# Side-chain substitutions in a minibinder against a recombinase family protein

The target was a recombinase family protein from an uncultured *Vagococcus* species, possibly a single domain of it: MTVFGYARKDYPSQIAIQLNKLMTYNCEKVFVENQSFNEESELKEVLGELRQKDVLVVDSLAVFGKRIKKLTELLKMLEKRQIRLISVTEALDTMEPWSFATTAEVLCSVDSECQSQYTKERLAISKSNGQHLGRPTIKRQTIEEIQRLHHQHKLNYREISLACGVSLGSVHKYISYDLAQESQ

The starting design was a 64-residue minibinder: HRLSIEERLELARREARRALAADPDADRSPPTFKLTPRGVRVEHNGSPSNKRAAYRGLLVLLRQ

Modelled complex:
């Protein structure tokens, strides 16, 4: 019986937090994905080293980066191979009985988190590819005014929102927007 | 200043050696680190000192 750890750098949580949790399980081998959210090269390697009655430990089911269909396929494969899965955040241990409702709730929560992360990754890729999705939806003049009011006049976010005619969400978004990186 | 792959591995190995040296009962076999194209791996011998050394070294590798 060998205990393996699998983690993903800074998803769903900071890697140091994930490793602190894994440390309590005496993981002899730890594999860490250090690339994009949907990368799984280290997962394939750990699955190739796992044997019957081995243990796989993760911080959360979300580390697999899999939507519910593929996540379910992975869980079925681990069960068929008699590999114990422990997921710390969900308090999941496949050697313990599961309620149907609790299992469904956990899987839906993980799927929602995965969908949210895919959306974030797709938006980031579109931005880097110059598809203009990364351009501000409000005028540059307004962004400059938001930052000027905050920096020079010390207005709070609500005051800036009223003065510029934009939502509080837009103020929060654009107060930290780096105009120097964009054009200067 | 950017570090090469070999320099990063050496920093991780140095951190692991410091952790082992701090424990007079530590096994002298250091943990093994590997950089892959898309990830990082560590293997330790299961002793408490080796595990601590492995995790400290792994964190050094992942801070880049």
């Amino acid at each position: 019986m060998t205990v393996f750890g699998y983690a993903r750098k800074d998803y769903p949580s900071q890697i140091a937090i994930q490793l602190n949790k894994l440390m309590t399980y005496n993981c002899e081998k730890v594999f860490v994905e250090n690339q994009s959210f949907n990368e799984e090269s280290e997962l394939k390697e750990v699955l190739g080293e796992l044997r019957q009655k081995d243990v796989l430990v993760v911080d959360s089911l979300a580390v697999f980066g899999k939507r519910i269909k593929k996540l379910t396929e992975l869980l079925k494969m681990l069960e068929k191979r008699q590999i114990r899965l422990i997921s710390v955040t969900e308090a999941l241990d496949t050697m313990e009985p599961w309620s149907f409702a609790t299992t469904a709730e956990v899987l839906c929560s993980v799927d929602s988190e995965c969908q949210s992360q895919y959306t974030k990754e797709r938006l980031a890729i579109s931005k880097s590819n110059g598809q203009h999705l990364g351009r501000p939806t409000i005028k540059r003049q307004t962004i400059e005014e938001i930052q000027r009011l905050h920096h020079q006049h010390k207005l709070n976010y609500r005051e800036i929102s009223l003065a510029c005619g934009v939502s509080l969400g837009s103020v929060h978004k654009y107060i930290s927007y780096d105009l120097a990186q964009e054009s200067q | 200043h950017r570090l090469s792959i070999e320099e990063r591995l050496e920093l991780a190995r140095r951190e692991a050696r410091r952790a082992l040296a701090a424990d007079p009962d530590a096994d002298r076999s250091p943990p093994t680190f590997k950089l892959t194209p898309r990830g990082v791996r560590v293997e330790h011998n299961g002793s408490p000192s080796n595990k601590r050394a492995a995790y400290r070294g792994l964190l050094v590798l992942l801070r880049q």

The site combined an exposed target strand, Lys29 to Glu33, with a helical face bearing Ile15, Ala16, Leu19, Leu22 and Met23, and an acidic patch around Glu39, Glu42 and Glu45. The binder's second strand paired with the target strand, while its second helix covered the helical face.

All structures and binding effects described here were computed, not measured. Each round modified the best design so far, termed the parent sequence, and was compared with it.

## Round 1: R38S

Under R38S, interaction with the target was predicted to be favoured. In the loop preceding the binder's second strand, Arg38 had formed a salt bridge with target Glu39 and touched Gln35 and Ser41. Serine kept the backbone pairing with target Asn34 and added a hydrogen bond to Glu42, although binder Arg41 lost its salt bridge to Glu45. A short hydrogen-bond donor may suit this loop better than a long, flexible cation. R38S was carried forward.

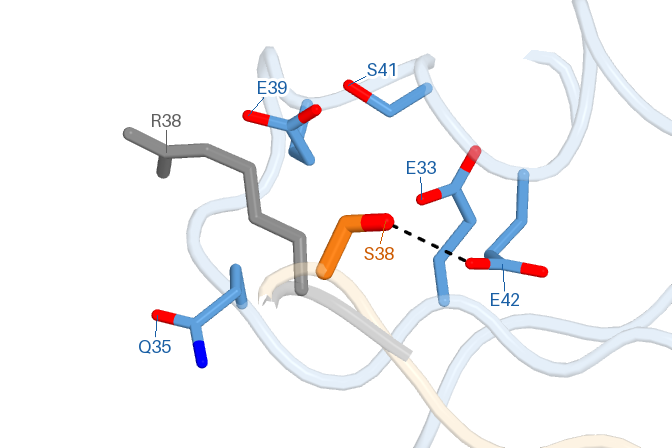
R38S near target Gln35, Glu39 and Glu42, with the old side chain in gray, the new one in orange and target residues in blue. In every panel, a dashed line is a polar contact in that particular model; a bond that most other predictions lack is treated as absent in the text.

## Round 2: E43F

E43F seemed to leave predicted affinity intact. On the binder's second strand, Glu43 had rested against target Lys29, and phenylalanine reached Phe31 as well. The added aromatic contact brought no evident benefit, and the parent sequence was kept.

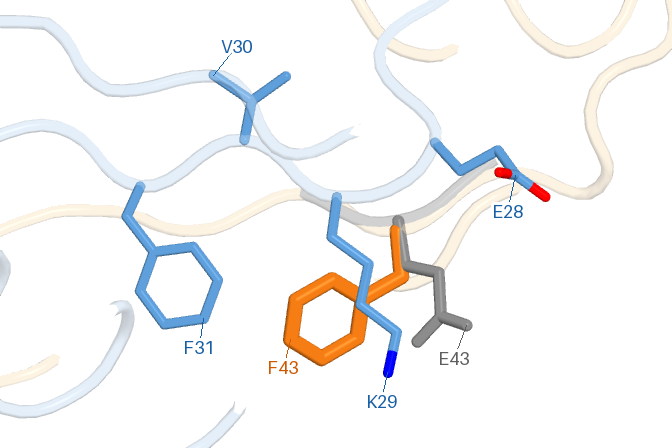
E43F beside target Lys29 and Phe31.

## Round 3: G39L and E43L

This pair came out far behind the parent sequence in the prediction. No reliable bound arrangement was found. Binder Gly39 had only grazed target Val32, Asn34 and Glu42, while Glu43 had met Lys29. Leucine may have crowded the space left by glycine, but the substitutions were not separated. Both were dropped.

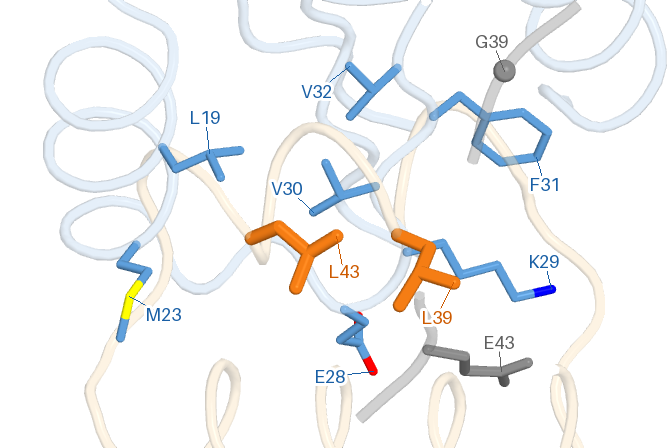
G39L and E43L laid onto the earlier pose, near target Lys29, Phe31 and Val32.

## Round 4: H44M

Relative to the parent sequence, H44M seemed to leave modelled complex formation unaffected. Just beyond the binder's second strand, methionine gave up histidine's hydrogen bond to the backbone of target Cys27, kept the backbone pairing with Glu28 and gained contact with Val30. The lost bond therefore appeared replaceable. H44M was not adopted.

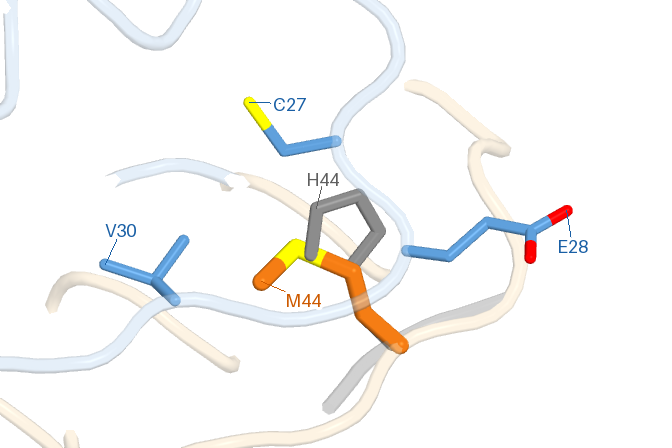
H44M near target Cys27, Glu28 and Val30, with the old binder laid onto the new pose.

## Round 5: L58F

Under L58F, the predicted interaction was strongly disfavoured. On the binder's second helix, phenylalanine touched target Leu19, Val30 and Val32, just as leucine had. However, binder Lys51 lost its hydrogen bond to the target Met23 backbone, and binder Leu62 lost contact with Asn34. The rigid ring may have displaced the helix. Leucine was retained.

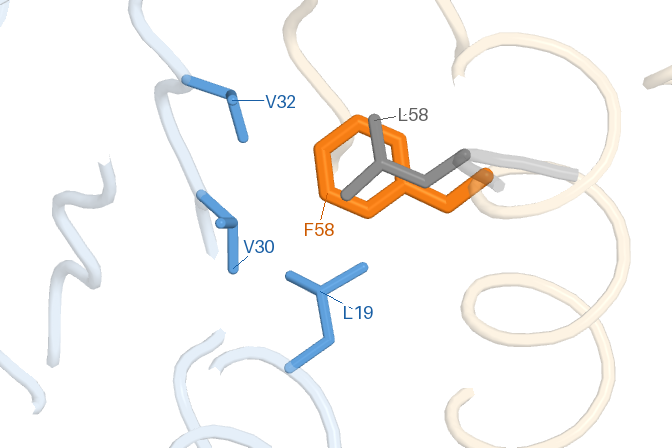
L58F among target Leu19, Val30 and Val32.

## Round 6: R41P and L62Y

Together, R41P and L62Y seemed to diminish predicted affinity sharply. The complex could not be modelled with confidence. Binder Arg41 had formed a salt bridge with target Glu42, and Leu62, at the end of the second helix, had nestled against target Ile15, Val32 and Asn34. Proline removes both the charge and a backbone donor, while tyrosine adds bulk, so either could have been responsible. Neither was kept.

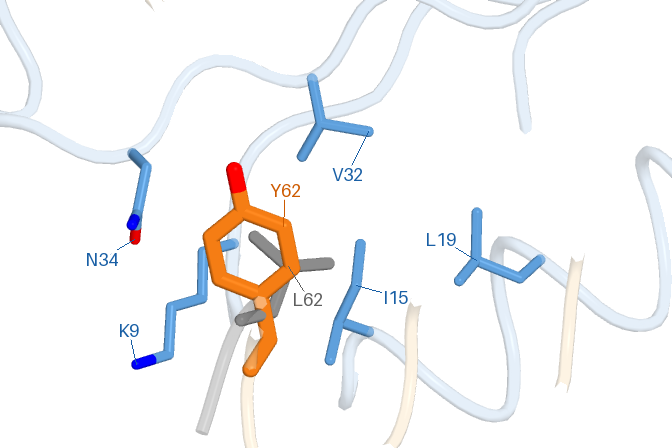
L62Y laid onto the earlier pose, near target Ile15, Val32 and Asn34.

## Round 7: P37A and E43P

The computation placed this pair far behind the parent sequence. It yielded no dependable pose. Binder Pro37 had made a backbone hydrogen bond to target Gln35, and Glu43 had lain against Lys29. Alanine may have loosened the loop, or proline may have distorted the paired strand. The pair was discarded.

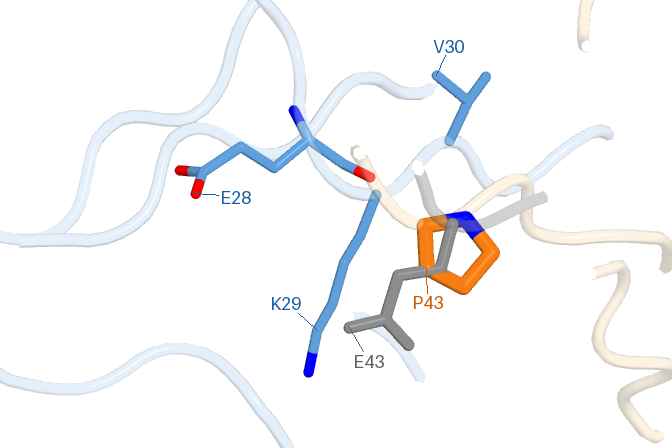
E43P laid onto the earlier pose, beside target Glu28, Lys29 and Val30.

## Round 8: R41H

Relative to the parent sequence, R41H seemed to disfavour modelled complex formation. Histidine still touched target Phe31 and Glu45, but the salt bridge to Glu42 became a hydrogen bond. Binder Gly39 also gained a backbone bond to Glu42. Being shorter and mostly neutral, histidine probably complemented the acidic patch less well. Arginine stayed.

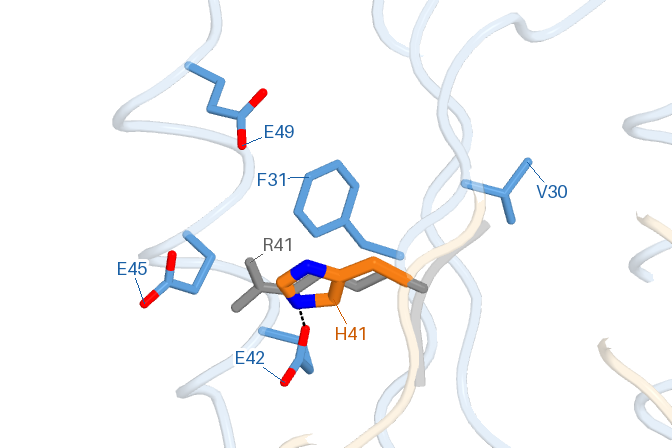
R41H near target Phe31, Glu42 and Glu45.

## Round 9: L62R

Under L62R, interaction was predicted to be heavily disfavoured. The binder could no longer be placed with confidence. Its Leu62 had contacted target Ile15 and Val32 and made a backbone hydrogen bond to Lys9. A positive charge was plausibly ill suited to nonpolar neighbours and a nearby lysine. The parent sequence stood.

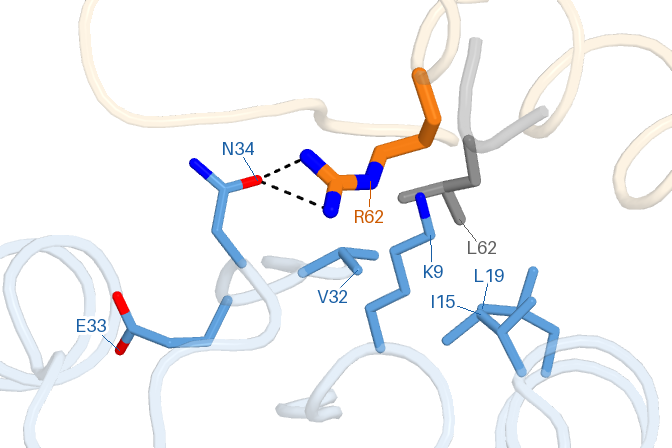
L62R near target Lys9, Ile15, Val32 and Asn34.

## Round 10: R41W and L59F

These substitutions seemed to reduce computed affinity greatly. Binder Trp41 lay against target Lys29 and Phe31, leaving behind arginine's partners Glu42 and Glu45. On the binder helix, Phe59 kept leucine's contact with target Ala16 but lost Leu19, and Leu58 parted from target Val30. Both the lost charge pairing and the poorer helix packing could have contributed. Neither substitution was retained.

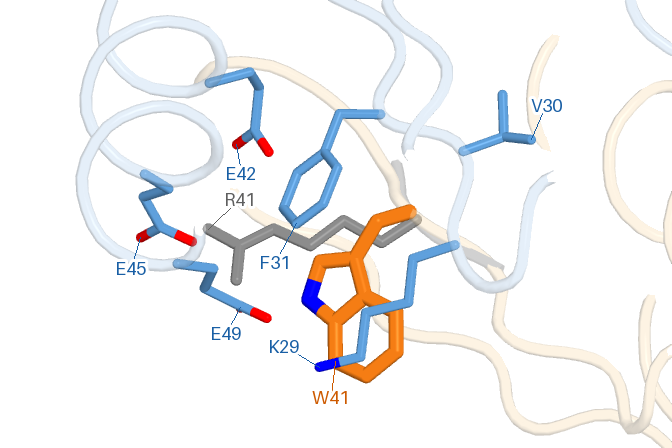
R41W near target Lys29, Phe31, Glu42 and Glu45.

## Round 11: V40A and K51M

This pair came out ahead of the parent sequence in the prediction. Binder Ala40 preserved valine's backbone pairing with target Val32. On the second helix, Met51 still touched target Met23 and Asn26 but lacked lysine's hydrogen bond to the Met23 backbone. Binder Gly46 gained a hydrogen bond to target Asn26, and Tyr55 another to the Cys27 backbone. The binder may have settled more favourably, although neither substitution could be credited alone. Both were carried forward.

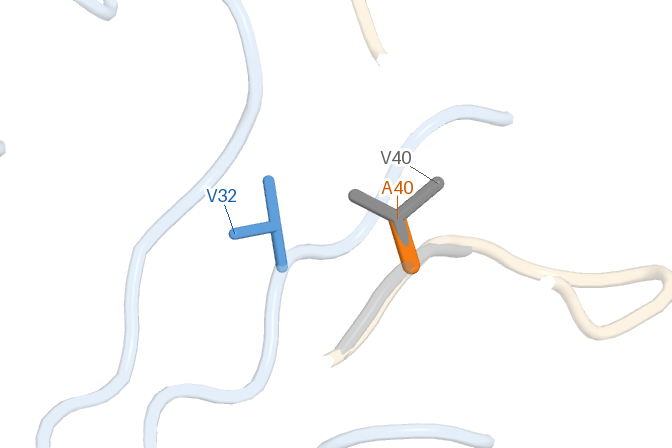
V40A opposite target Val32.

## Round 12: R8K and Y55R

Relative to the parent sequence, R8K with Y55R seemed to leave predicted complex formation unchanged. On the binder's first helix, Arg8 had only brushed target Asn34, and lysine made no lasting contact. Binder Tyr55 had covered target Leu19, Leu22, Met23 and Val30. Arginine kept the Met23 contact and hydrogen-bonded to Asn20 and the Ala16 backbone, perhaps compensating for the lost packing. The pair was not adopted.

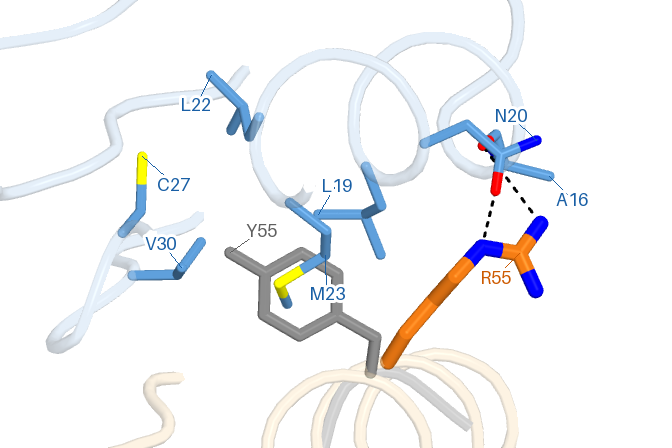
Y55R near target Ala16, Leu19, Asn20 and Met23.

## Round 13: G39D and M51A

Under G39D with M51A, the modelled interaction was strongly disfavoured. Replacing binder Gly39 with aspartate gave a hydrogen bond to target Ser41 but put negative charge near Glu33 and Glu42. Binder Thr36 and Ser38 both lost their hydrogen bonds to Glu42. Binder Ala51, unlike methionine, scarcely reached target Met23. Repulsion and lost packing were both plausible causes, and the pair was dropped.

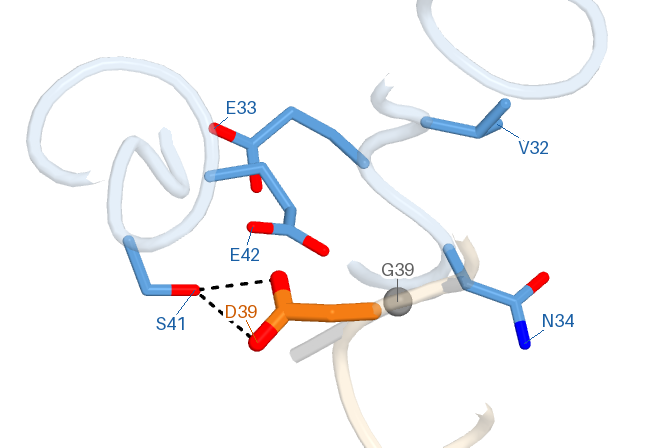
G39D near target Glu33, Ser41 and Glu42.

## Round 14: E43F

On the updated parent sequence, E43F seemed to leave computed affinity intact. As in round 2, the ring added target Phe31 to the existing Lys29 contact without apparent benefit. Glutamate was kept.

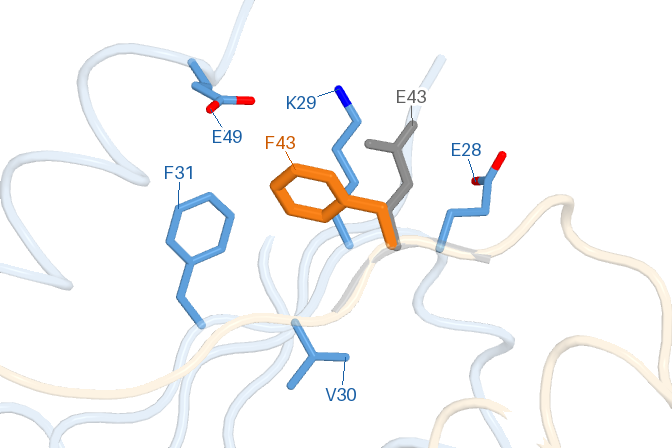
E43F on the updated parent sequence, beside target Lys29 and Phe31.

## Round 15: E43F and H44N

This combination was predicted to come out ahead of the parent sequence. Binder Phe43 again spanned target Lys29 and Phe31. Binder Asn44 kept the backbone pairing with target Glu28 but lost histidine's contacts with Cys27. Binder Met51 moved from target Met23 to Cys27, and Arg52 took up contact with Met23.

Because E43F alone had been neutral, H44N appeared to make the difference, though possibly only alongside phenylalanine. The smaller side chain may have let the helix resettle, but the contacts offered no firm explanation. Both substitutions were carried forward.

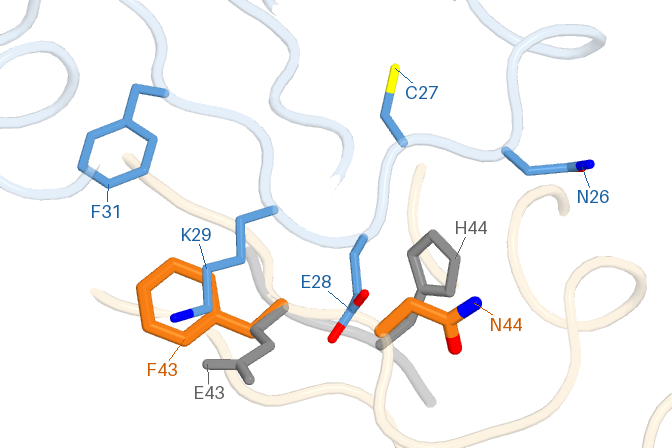
E43F and H44N near target Cys27, Glu28, Lys29 and Phe31.

## Round 16: Q64H

Relative to the parent sequence, Q64H seemed to leave modelled complex formation unaffected. Neither side chain at the binder's C-terminus touched the target consistently, which probably explained the indifference. Glutamine remained.

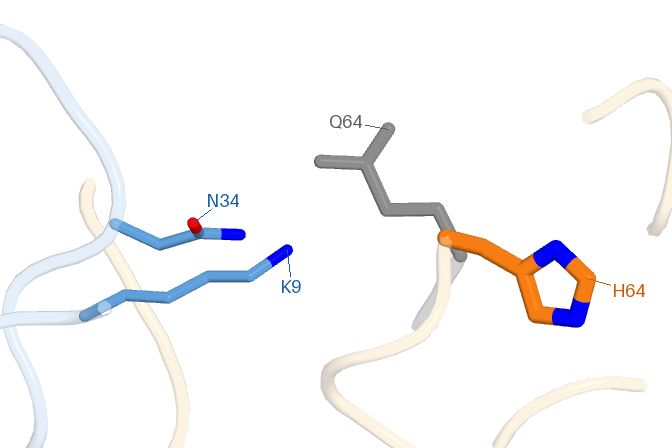
Q64H with target Lys9 and Asn34.

## Round 17: A40W and L58M

Under A40W with L58M, interaction was predicted to be strongly disfavoured. Binder Trp40 kept the backbone pairing and added contacts with target Val32 and Asn34, while Met58, like leucine, touched target Leu19. However, binder Val42, Met51 and Arg52 lost their packing against target Val30, Cys27 and Met23, respectively. Tryptophan may have wedged the surfaces apart, though its effect was not isolated. Both substitutions were discarded.

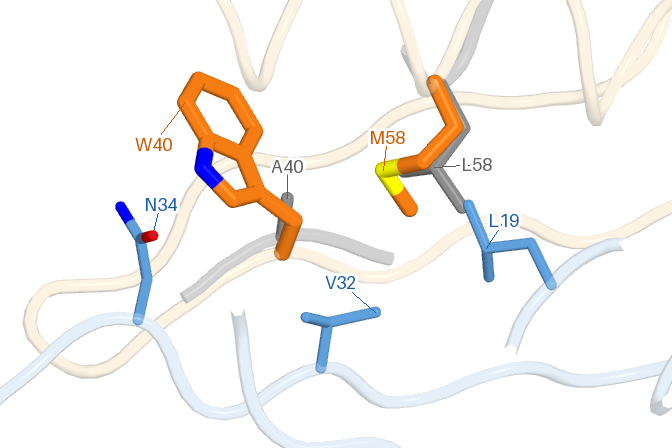
A40W and L58M near target Leu19, Val32 and Asn34, with the old binder laid onto the new pose.

## The resulting design

The best design overall came from round 15 and carried R38S, V40A, E43F, H44N and K51M. It was predicted to bind far better than the starting design, through a confidently modelled interface.

Its sequence was: HRLSIEERLELARREARRALAADPDADRSPPTFKLTPSGARVFNNGSPSNMRAAYRGLLVLLRQ

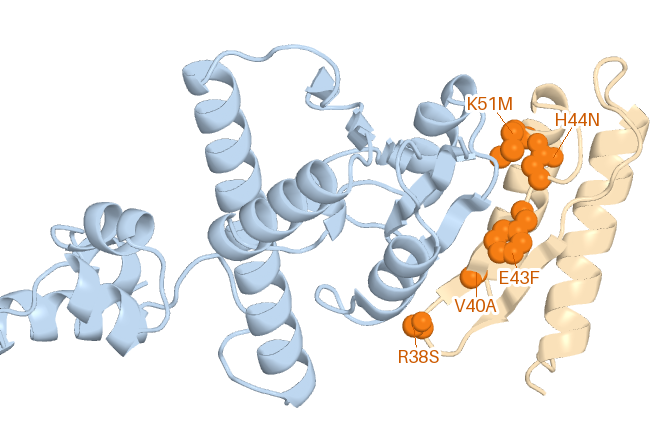
The final complex, with the target in pale blue, the binder in pale orange and side chains that differ from the start as orange spheres.

## What the predictions favoured at this target

The predictions favoured an unbroken backbone pairing of binder positions 38, 40, 42 and 44 with target Asn34, Val32, Val30 and Glu28. The preferred side chains were modest in size: serine, alanine, valine and asparagine, respectively. Binder Thr36, Ser38 and Arg41 converged on target Glu42, suggesting that this patch suited short hydrogen-bond donors together with a positive charge at position 41.

On the binder helix, the predictions favoured leucine at 58, 59 and 62, against the nonpolar surface around target Ile15, Leu19 and Val32. Methionine at 51 was favoured together with Ala40, and phenylalanine at 43 together with Asn44. Binder position 55 accepted tyrosine or arginine, while positions 8 and 64 seemed peripheral.

The clearest substitutions to avoid were phenylalanine at binder position 58, arginine at 62 and, less severely, histidine at 41. Paired substitutions also cautioned against proline in the strand, replacement of Gly39, and large aromatics at 40, 41, 59 or 62, although their individual effects remained unresolved.